# Questions Put to a Nanobody Interface, One Swap at a Time

The target is a DNA-binding helix-turn-helix protein from Providencia; the sequence shown may be one domain of it.

Target sequence: MNNNHTISEIIGHKIKFIRERKKLPLQEVADAVGIDEMQQIRYEKGQSRIPIDKLKQYADYFGINMVTFFIFTEVEKKKIREHVKKTEKFIS

Starting nanobody, the first incumbent, numbered sequentially along the chain: EVQLQASGGGLVQAGGSLRLSCAASRSPKTIIIEGWYRQAPGKQRELVASITGNGRTYYPDSVKGRFAISRDNAENTVYLQMNSLKPEDTAVYYCNTFHMDAGDFWGQGTQVTVSS

Structure prediction before any mutation:
Amino acid sequence: MNNNHTISEIIGHKIKFIRERKKLPLQEVADAVGIDEMQQIRYEKGQSRIPIDKLKQYADYFGINMVTFFIFTEVEKKKIREHVKKTEKFIS
Amino acid sequence: EVQLQASGGGLVQAGGSLRLSCAASRSPKTIIIEGWYRQAPGKQRELVASITGNGRTYYPDSVKGRFAISRDNAENTVYLQMNSLKPEDTAVYYCNTFHMDAGDFWGQGTQVTVSS
């Protein structure tokens, strides 16, 4: 995990999962939110942070409220807690 | 749970048209994309049309310009208008919805047969 991108990584993986399950091309999703395919790949892999404005564009594309992306599974919640725990060790 | 029923298939001559319907038993809060897929004997299921909750559509090149997907939100029904049908469009057609918190839901298929 690079640069404390845990939440962006989880959301990026959700977007990838939806796209692959629906058999949509990378280019179609990237075009819908106004980015190139390489940036779409970086977001889907959690290699870049997803800016809040871009997350809004994904929400608009899907026709959902942006908060829907934050419905996390128990596995995802554990990942978030582990990340917070690592950050606390660095500070203290 | 969401139940999907696809209907409207049948036998049609090449160049003809059919309209498929897919009705959902309930409108779930987290539907984010709906689609039509088809599967011919011995082939993998392929996407033929999708529509997002915000109404953006996508079609692969094989059907673009001939097929149109639409949604009636009041009746929780998704349609596929198929025009200029070709024998290679012969397949079982399935509708599908995706939920953020629950994944995919698939309807029973409806057979479309296009004779030459």

Every structure and every binding outcome described here is computed from structure-based predictions; none has been measured.

## Lys29→Ser

Lys29 sits in CDR1 of the binder and makes no lasting contact with the target. The swap trades a long, positively charged side chain for a small, neutral one. Does Lys29→Ser make the binder–target association less stable?

Prediction: Yes, association becomes far less stable, and the incumbent stays. The model finds no reliable placement for the Ser29 design. Since Lys29 touches nothing to begin with, the contacts do not explain so large a loss.

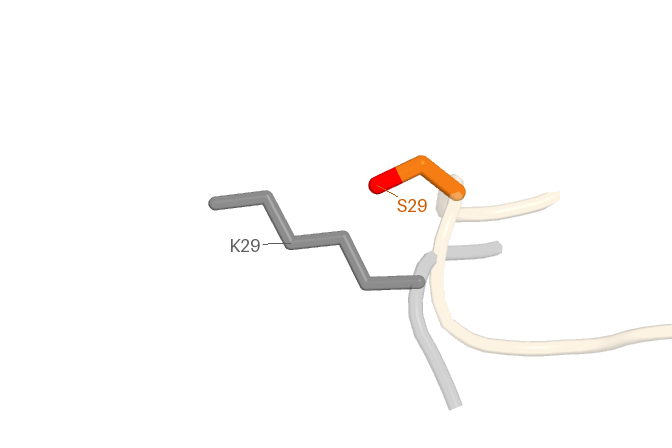
Lys29→Ser laid onto the earlier design's pose, with the old side chain gray and the new one orange; target residues are blue in these close-ups, but none is near enough to be drawn here. The close-ups each come from a single predicted structure, whose polar contacts are dashed; the text counts only contacts that most of the models share.

## Tyr58→Arg

Tyr58, in CDR2, lies against target residues Leu24, Pro25 and Glu28. Arginine is also long, but it brings a positive charge in place of an aromatic ring. Does Tyr58→Arg confer improved recognition of the target?

Prediction: No, recognition worsens by a wide margin, and the incumbent stays. No dependable pose emerges for Arg58. A likely reason is the loss of the aromatic surface against Leu24 and Pro25, which a possible attraction to Glu28 does not make up for.

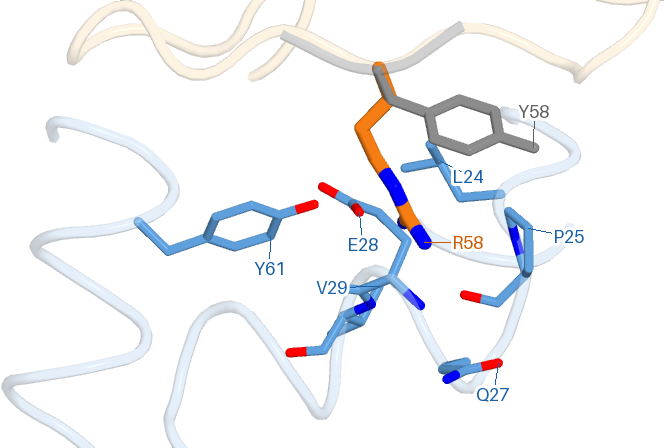
Tyr58→Arg laid onto the earlier design's pose, with target residues Leu24, Pro25, Gln27, Glu28, Val29 and Tyr61.

## Phe98→Leu

Phe98, in CDR3, rests on target residues Phe17, Ile18 and Lys22. Leucine stays hydrophobic but is smaller and has no ring. If there is time to check, does Phe98→Leu give the target a stronger partner than the incumbent?

Prediction: No, a weaker one, so the incumbent stays. Leu98 keeps its contacts with Ile18 and Lys22 but loses Phe17. The smaller side chain probably covers less of this greasy patch.

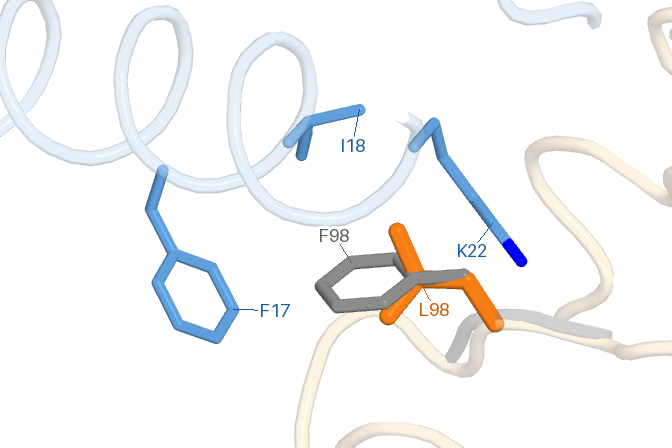
Phe98→Leu, with target residues Phe17, Ile18 and Lys22.

## Thr30→Ile

Thr30, in CDR1, has no lasting contact with the target. Isoleucine is larger and more hydrophobic. Suppose a supervisor wants this checked: is the Thr30→Ile version a better binder than the incumbent?

Prediction: No, they're on par, and the incumbent stays. Ile30 only grazes target residues Ile64 and Thr68. Contact this slight is probably too little to change the result.

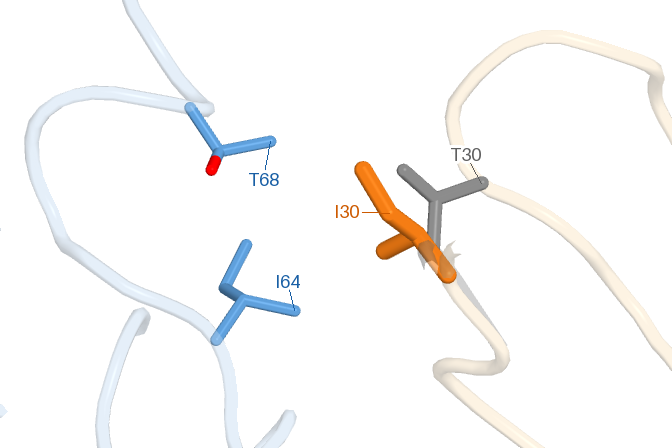
Thr30→Ile, with target residues Ile64 and Thr68.

## Tyr58→Thr

Back to Tyr58 and its contacts with target Leu24, Pro25 and Glu28. This time the replacement is small, uncharged and polar. Is the Tyr58→Thr variant a stronger binder than the incumbent?

Prediction: No, it is far weaker, and the incumbent stays. Thr58 gets no trustworthy pose either. Threonine carries no added charge, so charge cannot be the whole problem at this position; loss of the large ring is the likelier common cause.

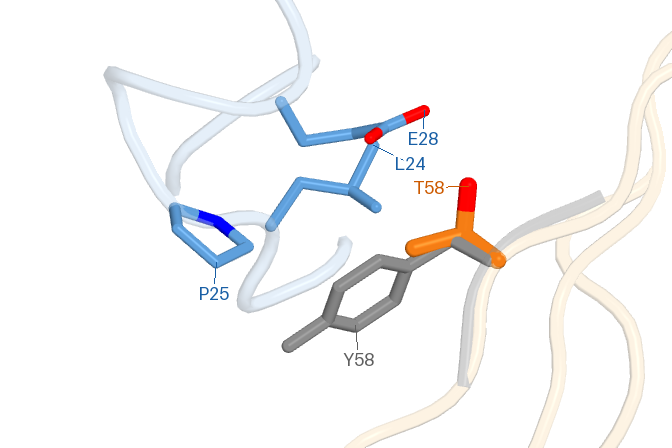
Tyr58→Thr laid onto the earlier design's pose, with target residues Leu24, Pro25 and Glu28.

## Asp101→Ser

Asp101, in CDR3, makes no lasting contact with the target. The swap removes a negative charge and leaves a small polar side chain. Does Asp101→Ser make the binder–target association less stable?

Prediction: No, stability is about the same, and the incumbent stays. Ser101 makes no lasting contact either, which fits the flat result. Elsewhere, binder Tyr37 gains a hydrogen bond to target Lys22, with no visible benefit overall.

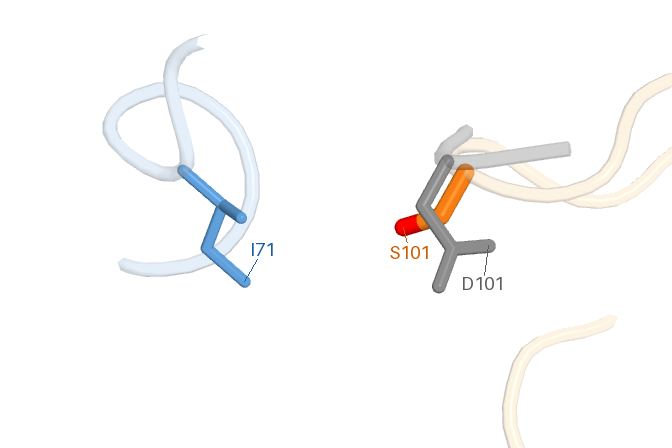
Asp101→Ser, with target residue Ile71.

## Phe98→Tyr

Phe98 still lies on target Phe17, Ile18 and Lys22. Tyrosine keeps the ring and adds one hydroxyl group. Does Phe98→Tyr confer improved recognition of the target?

Prediction: No, recognition worsens greatly, and the incumbent stays. The model cannot settle Tyr98 in a credible pose. The added polar group is probably unwelcome beside Phe17 and Ile18, so an aromatic ring alone does not satisfy this site.

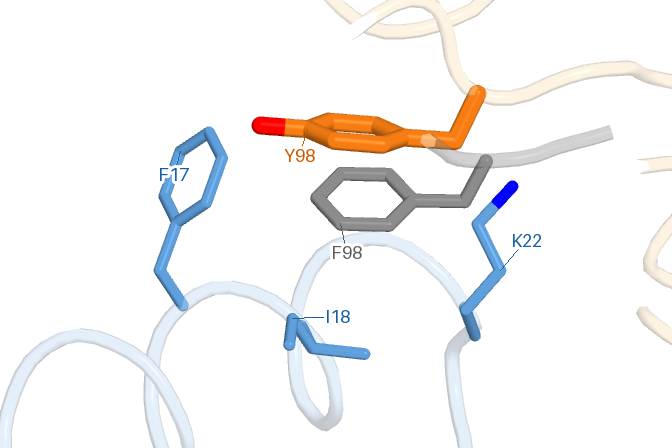
Phe98→Tyr laid onto the earlier design's pose, with target residues Phe17, Ile18 and Lys22.

## Thr52→Asp

Thr52, in CDR2, lies against target Tyr61, and its side chain hydrogen-bonds to that residue's backbone. Aspartate is similar in size but negatively charged. If a moment can be spared to check, does Thr52→Asp give the target a stronger partner than the incumbent?

Prediction: No, a much weaker one, and the incumbent stays. No pose for Asp52 can be relied on. With size nearly matched, the new charge is the likeliest source of trouble.

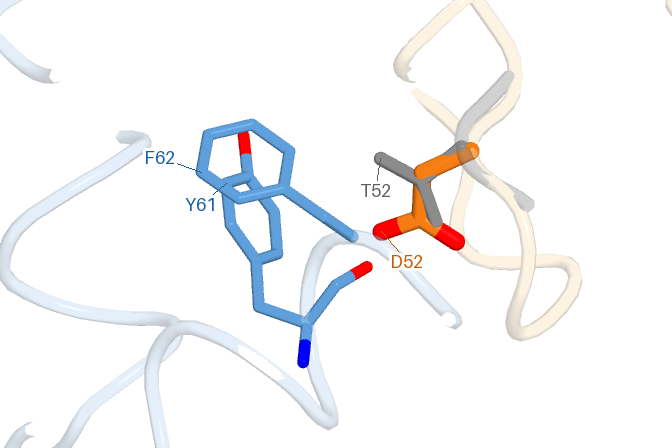
Thr52→Asp laid onto the earlier design's pose, with target residues Tyr61 and Phe62.

## Ser50→Phe

Ser50, in CDR2, makes only a light contact with target Leu24. Phenylalanine offers far more hydrophobic surface, but also far more bulk. A supervisor might well ask: is the Ser50→Phe version a better binder than the incumbent?

Prediction: No, it's a much poorer binder, and the incumbent stays. Phe50 yields no convincing placement. The large ring probably does not fit where a small side chain sat.

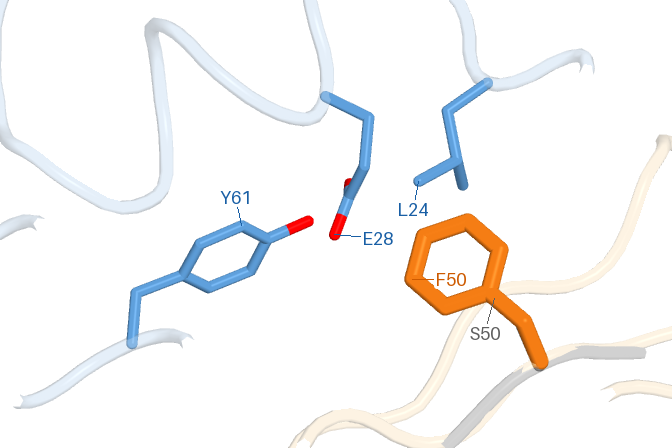
Ser50→Phe laid onto the earlier design's pose, with target residues Leu24, Glu28 and Tyr61.

## Arg56→Lys

Arg56, in CDR2, forms a salt bridge with target Glu28 and lies against Ala32 and Tyr61. Lysine keeps the positive charge but has a differently shaped end group. Is the Arg56→Lys variant a stronger binder than the incumbent?

Prediction: No, far weaker, and the incumbent stays. Lys56 has no dependable pose. Positive charge alone seems not to be enough here; arginine's broader, flatter charged group probably matters too.

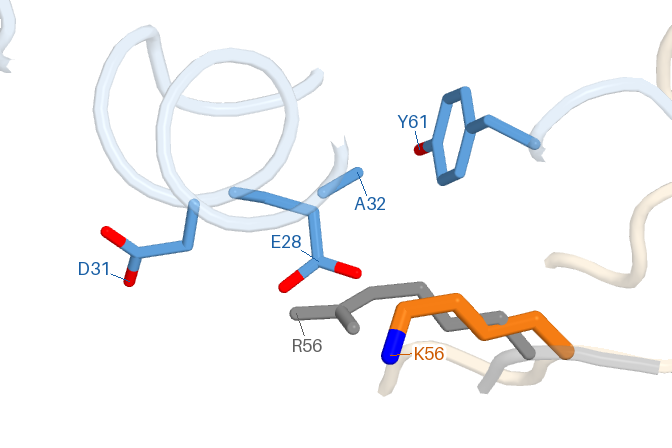
Arg56→Lys, with target residues Glu28, Asp31, Ala32 and Tyr61.

## Asn96→His

Asn96, in CDR3, hydrogen-bonds to target Lys22. Histidine can also form hydrogen bonds, but it is a larger, ring-shaped side chain. Does Asn96→His make the binder–target association less stable?

Prediction: Yes, association becomes far less stable, and the incumbent stays. The model offers no sound pose for His96. The extra size may be what this spot does not accommodate.

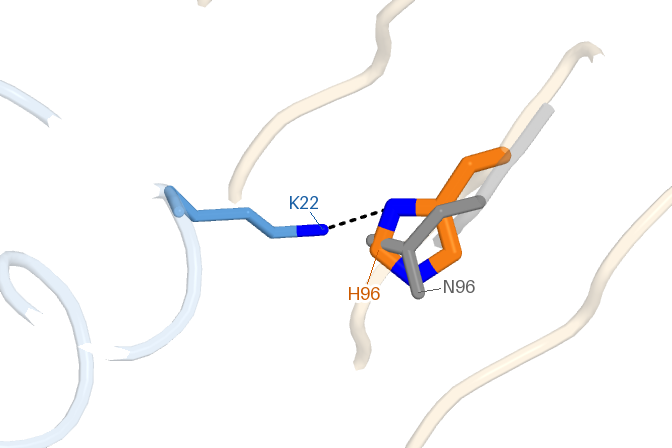
Asn96→His, with target residue Lys22.

## Thr57→Ile

Thr57, in CDR2, makes only a light contact with target Glu28. Isoleucine gives up the hydroxyl group for a more hydrophobic side chain. Does Thr57→Ile confer improved recognition of the target?

Prediction: Yes, recognition improves, and this design becomes the incumbent. Ile57 touches Glu28 just as lightly as Thr57 did, so the contacts do not explain the gain.

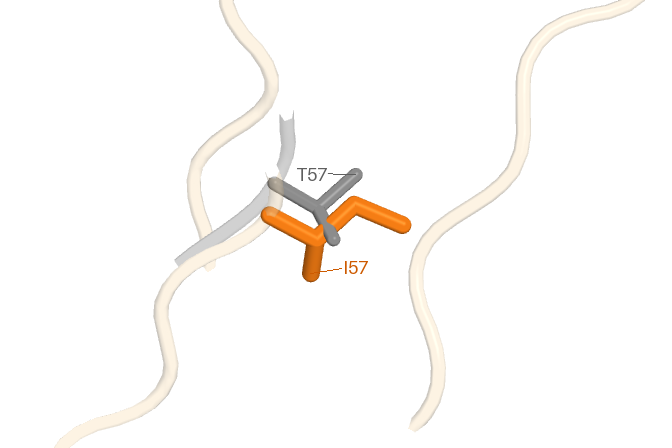
Thr57→Ile, with no target residue near enough to be drawn.

## Ile31→Pro

The incumbent now carries Ile57. Its Ile31, in CDR1, just brushes target Phe62. Proline is smaller and more rigid. Is it worth checking whether Ile31→Pro gives the target a stronger partner than the incumbent?

Prediction: Yes, a stronger partner, and Pro31 joins Ile57 in the new incumbent. Pro31 makes no lasting contact with the target, so the gain does not come from anything this residue visibly touches, and its cause remains open.

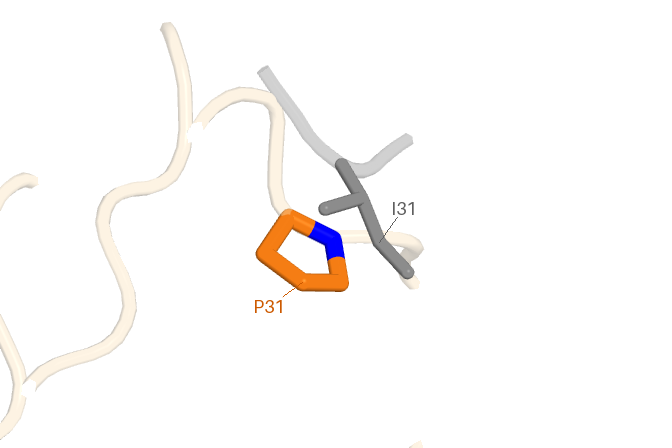
Ile31→Pro, with no target residue near enough to be drawn.

## Asp101→Gly

In this incumbent, Asp101 has a light contact with target Ile71. Glycine removes the side chain altogether. Again for the supervisor: is the Asp101→Gly version a better binder than the incumbent?

Prediction: No, it's a much poorer binder, and the incumbent stays. Gly101 lies only lightly near target Glu76. Elsewhere, binder Ile32 loses Ile18 and Asp104 loses its salt bridge with Lys22, which may account for part of the drop. Losing the charge at 101 is a poor explanation by itself, since serine lost it too, on an earlier incumbent, at no predicted cost.

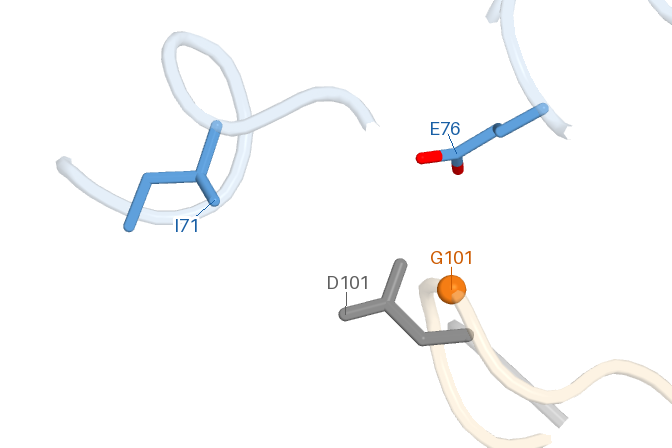
Asp101→Gly, with target residues Ile71 and Glu76.

## Tyr58→Val

Tyr58 keeps its contacts with target Leu24, Pro25 and Glu28. Valine is hydrophobic but much smaller. Is the Tyr58→Val variant a stronger binder than the incumbent?

Prediction: No, far weaker, and the incumbent stays. Val58 finds no reliable pose. Hydrophobic character without the large ring appears insufficient.

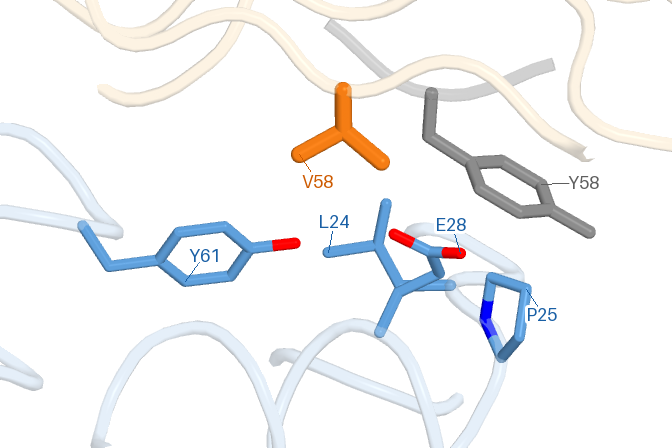
Tyr58→Val, with target residues Leu24, Pro25, Glu28 and Tyr61.

## Tyr58→Arg, with Pro31 and Ile57 present

The same swap returns on a changed background, and Tyr58 still meets Leu24, Pro25 and Glu28. Does Tyr58→Arg now make the binder–target association less stable?

Prediction: Yes, association becomes far less stable, and the incumbent stays. Arg58 is again left without a trustworthy pose. The two accepted swaps do not rescue it, which again points to a need for the aromatic ring.

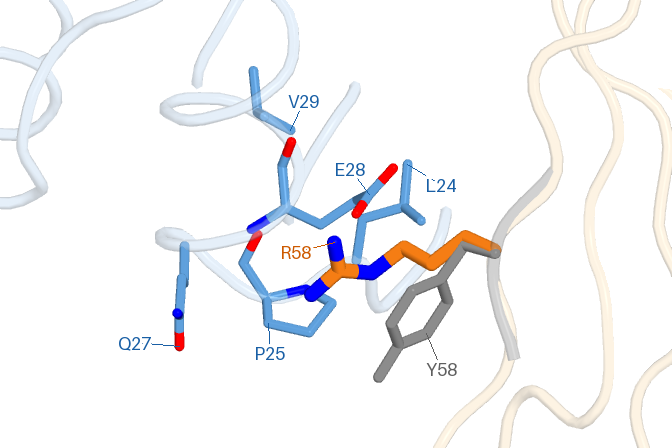
Tyr58→Arg laid onto the earlier design's pose, with target residues Leu24, Pro25, Gln27, Glu28 and Val29.

## Met100→Tyr

Met100, in CDR3, lies against target Ile18, Thr68 and Phe69. Tyrosine exchanges a flexible chain for a large aromatic ring with a polar end. Does Met100→Tyr confer improved recognition of the target?

Prediction: Yes, recognition improves, and this design becomes the incumbent. Tyr100 keeps all three contacts and adds Lys14, to which its backbone also hydrogen-bonds. Elsewhere, the backbones of binder Asn54 and target Tyr61 gain a hydrogen bond, while binder Tyr37 loses its contact with Lys23. The wider contact around residue 100 probably helps.

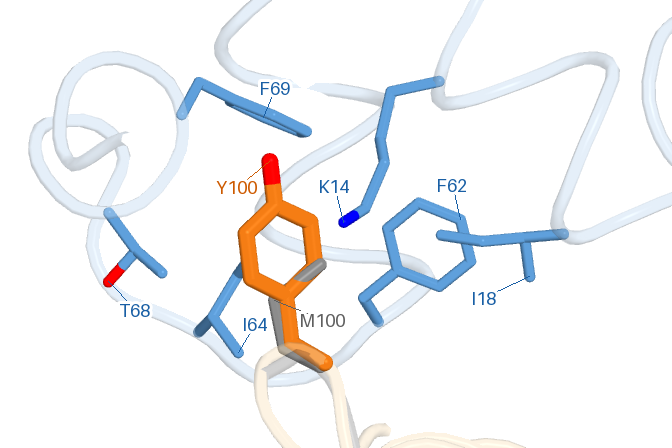
Met100→Tyr, with target residues Lys14, Ile18, Phe62, Ile64, Thr68 and Phe69.

## The design that results

The overall best design carries Ile31→Pro, Thr57→Ile and Met100→Tyr together, and is predicted to bind far better than the starting nanobody.

Final nanobody sequence: EVQLQASGGGLVQAGGSLRLSCAASRSPKTPIIEGWYRQAPGKQRELVASITGNGRIYYPDSVKGRFAISRDNAENTVYLQMNSLKPEDTAVYYCNTFHYDAGDFWGQGTQVTVSS

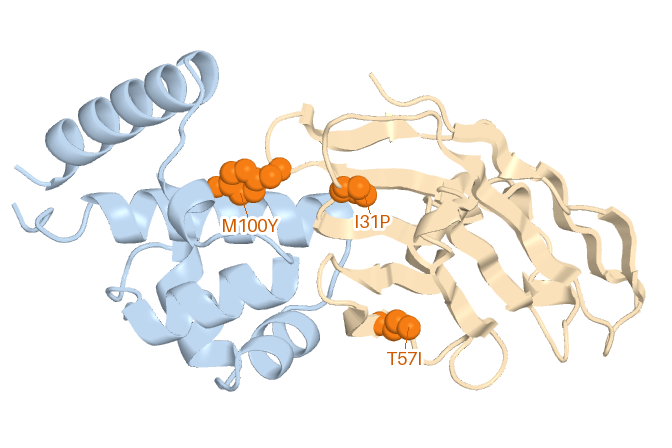
The whole final complex, target pale blue and binder pale orange, with the side chains that differ from the start as orange spheres.

## What this target wants from a binder

The predictions favor a large aromatic side chain at binder position 58, against target Leu24, Pro25 and Glu28: arginine, threonine and valine all fail there. At 98, beside Phe17, Ile18 and Lys22, they favor phenylalanine itself; leucine costs something, and tyrosine costs much more. At 100, tyrosine is preferred to methionine, near Lys14, Ile18, Thr68 and Phe69.

Polar positions look just as exacting. Arg56 pairs with Glu28, and lysine does not replace it. Thr52 serves the backbone of Tyr61, where aspartate is best avoided. Asn96 bonds to Lys22, and histidine is a poor substitute. Asp104 forms salt bridges with Arg21 and Lys22, which suits an acidic side chain, though no swap tests it directly.

Bulk is best kept away from position 50, where phenylalanine fails. Sparse contact does not make a position free to change: Lys29→Ser is predicted to be very harmful, while Ile31→Pro and Thr57→Ile help, all for reasons the contacts leave unclear. At 101, serine is tolerated and glycine is not, though the two were tried on different incumbents. Position 30 accepts isoleucine without gain.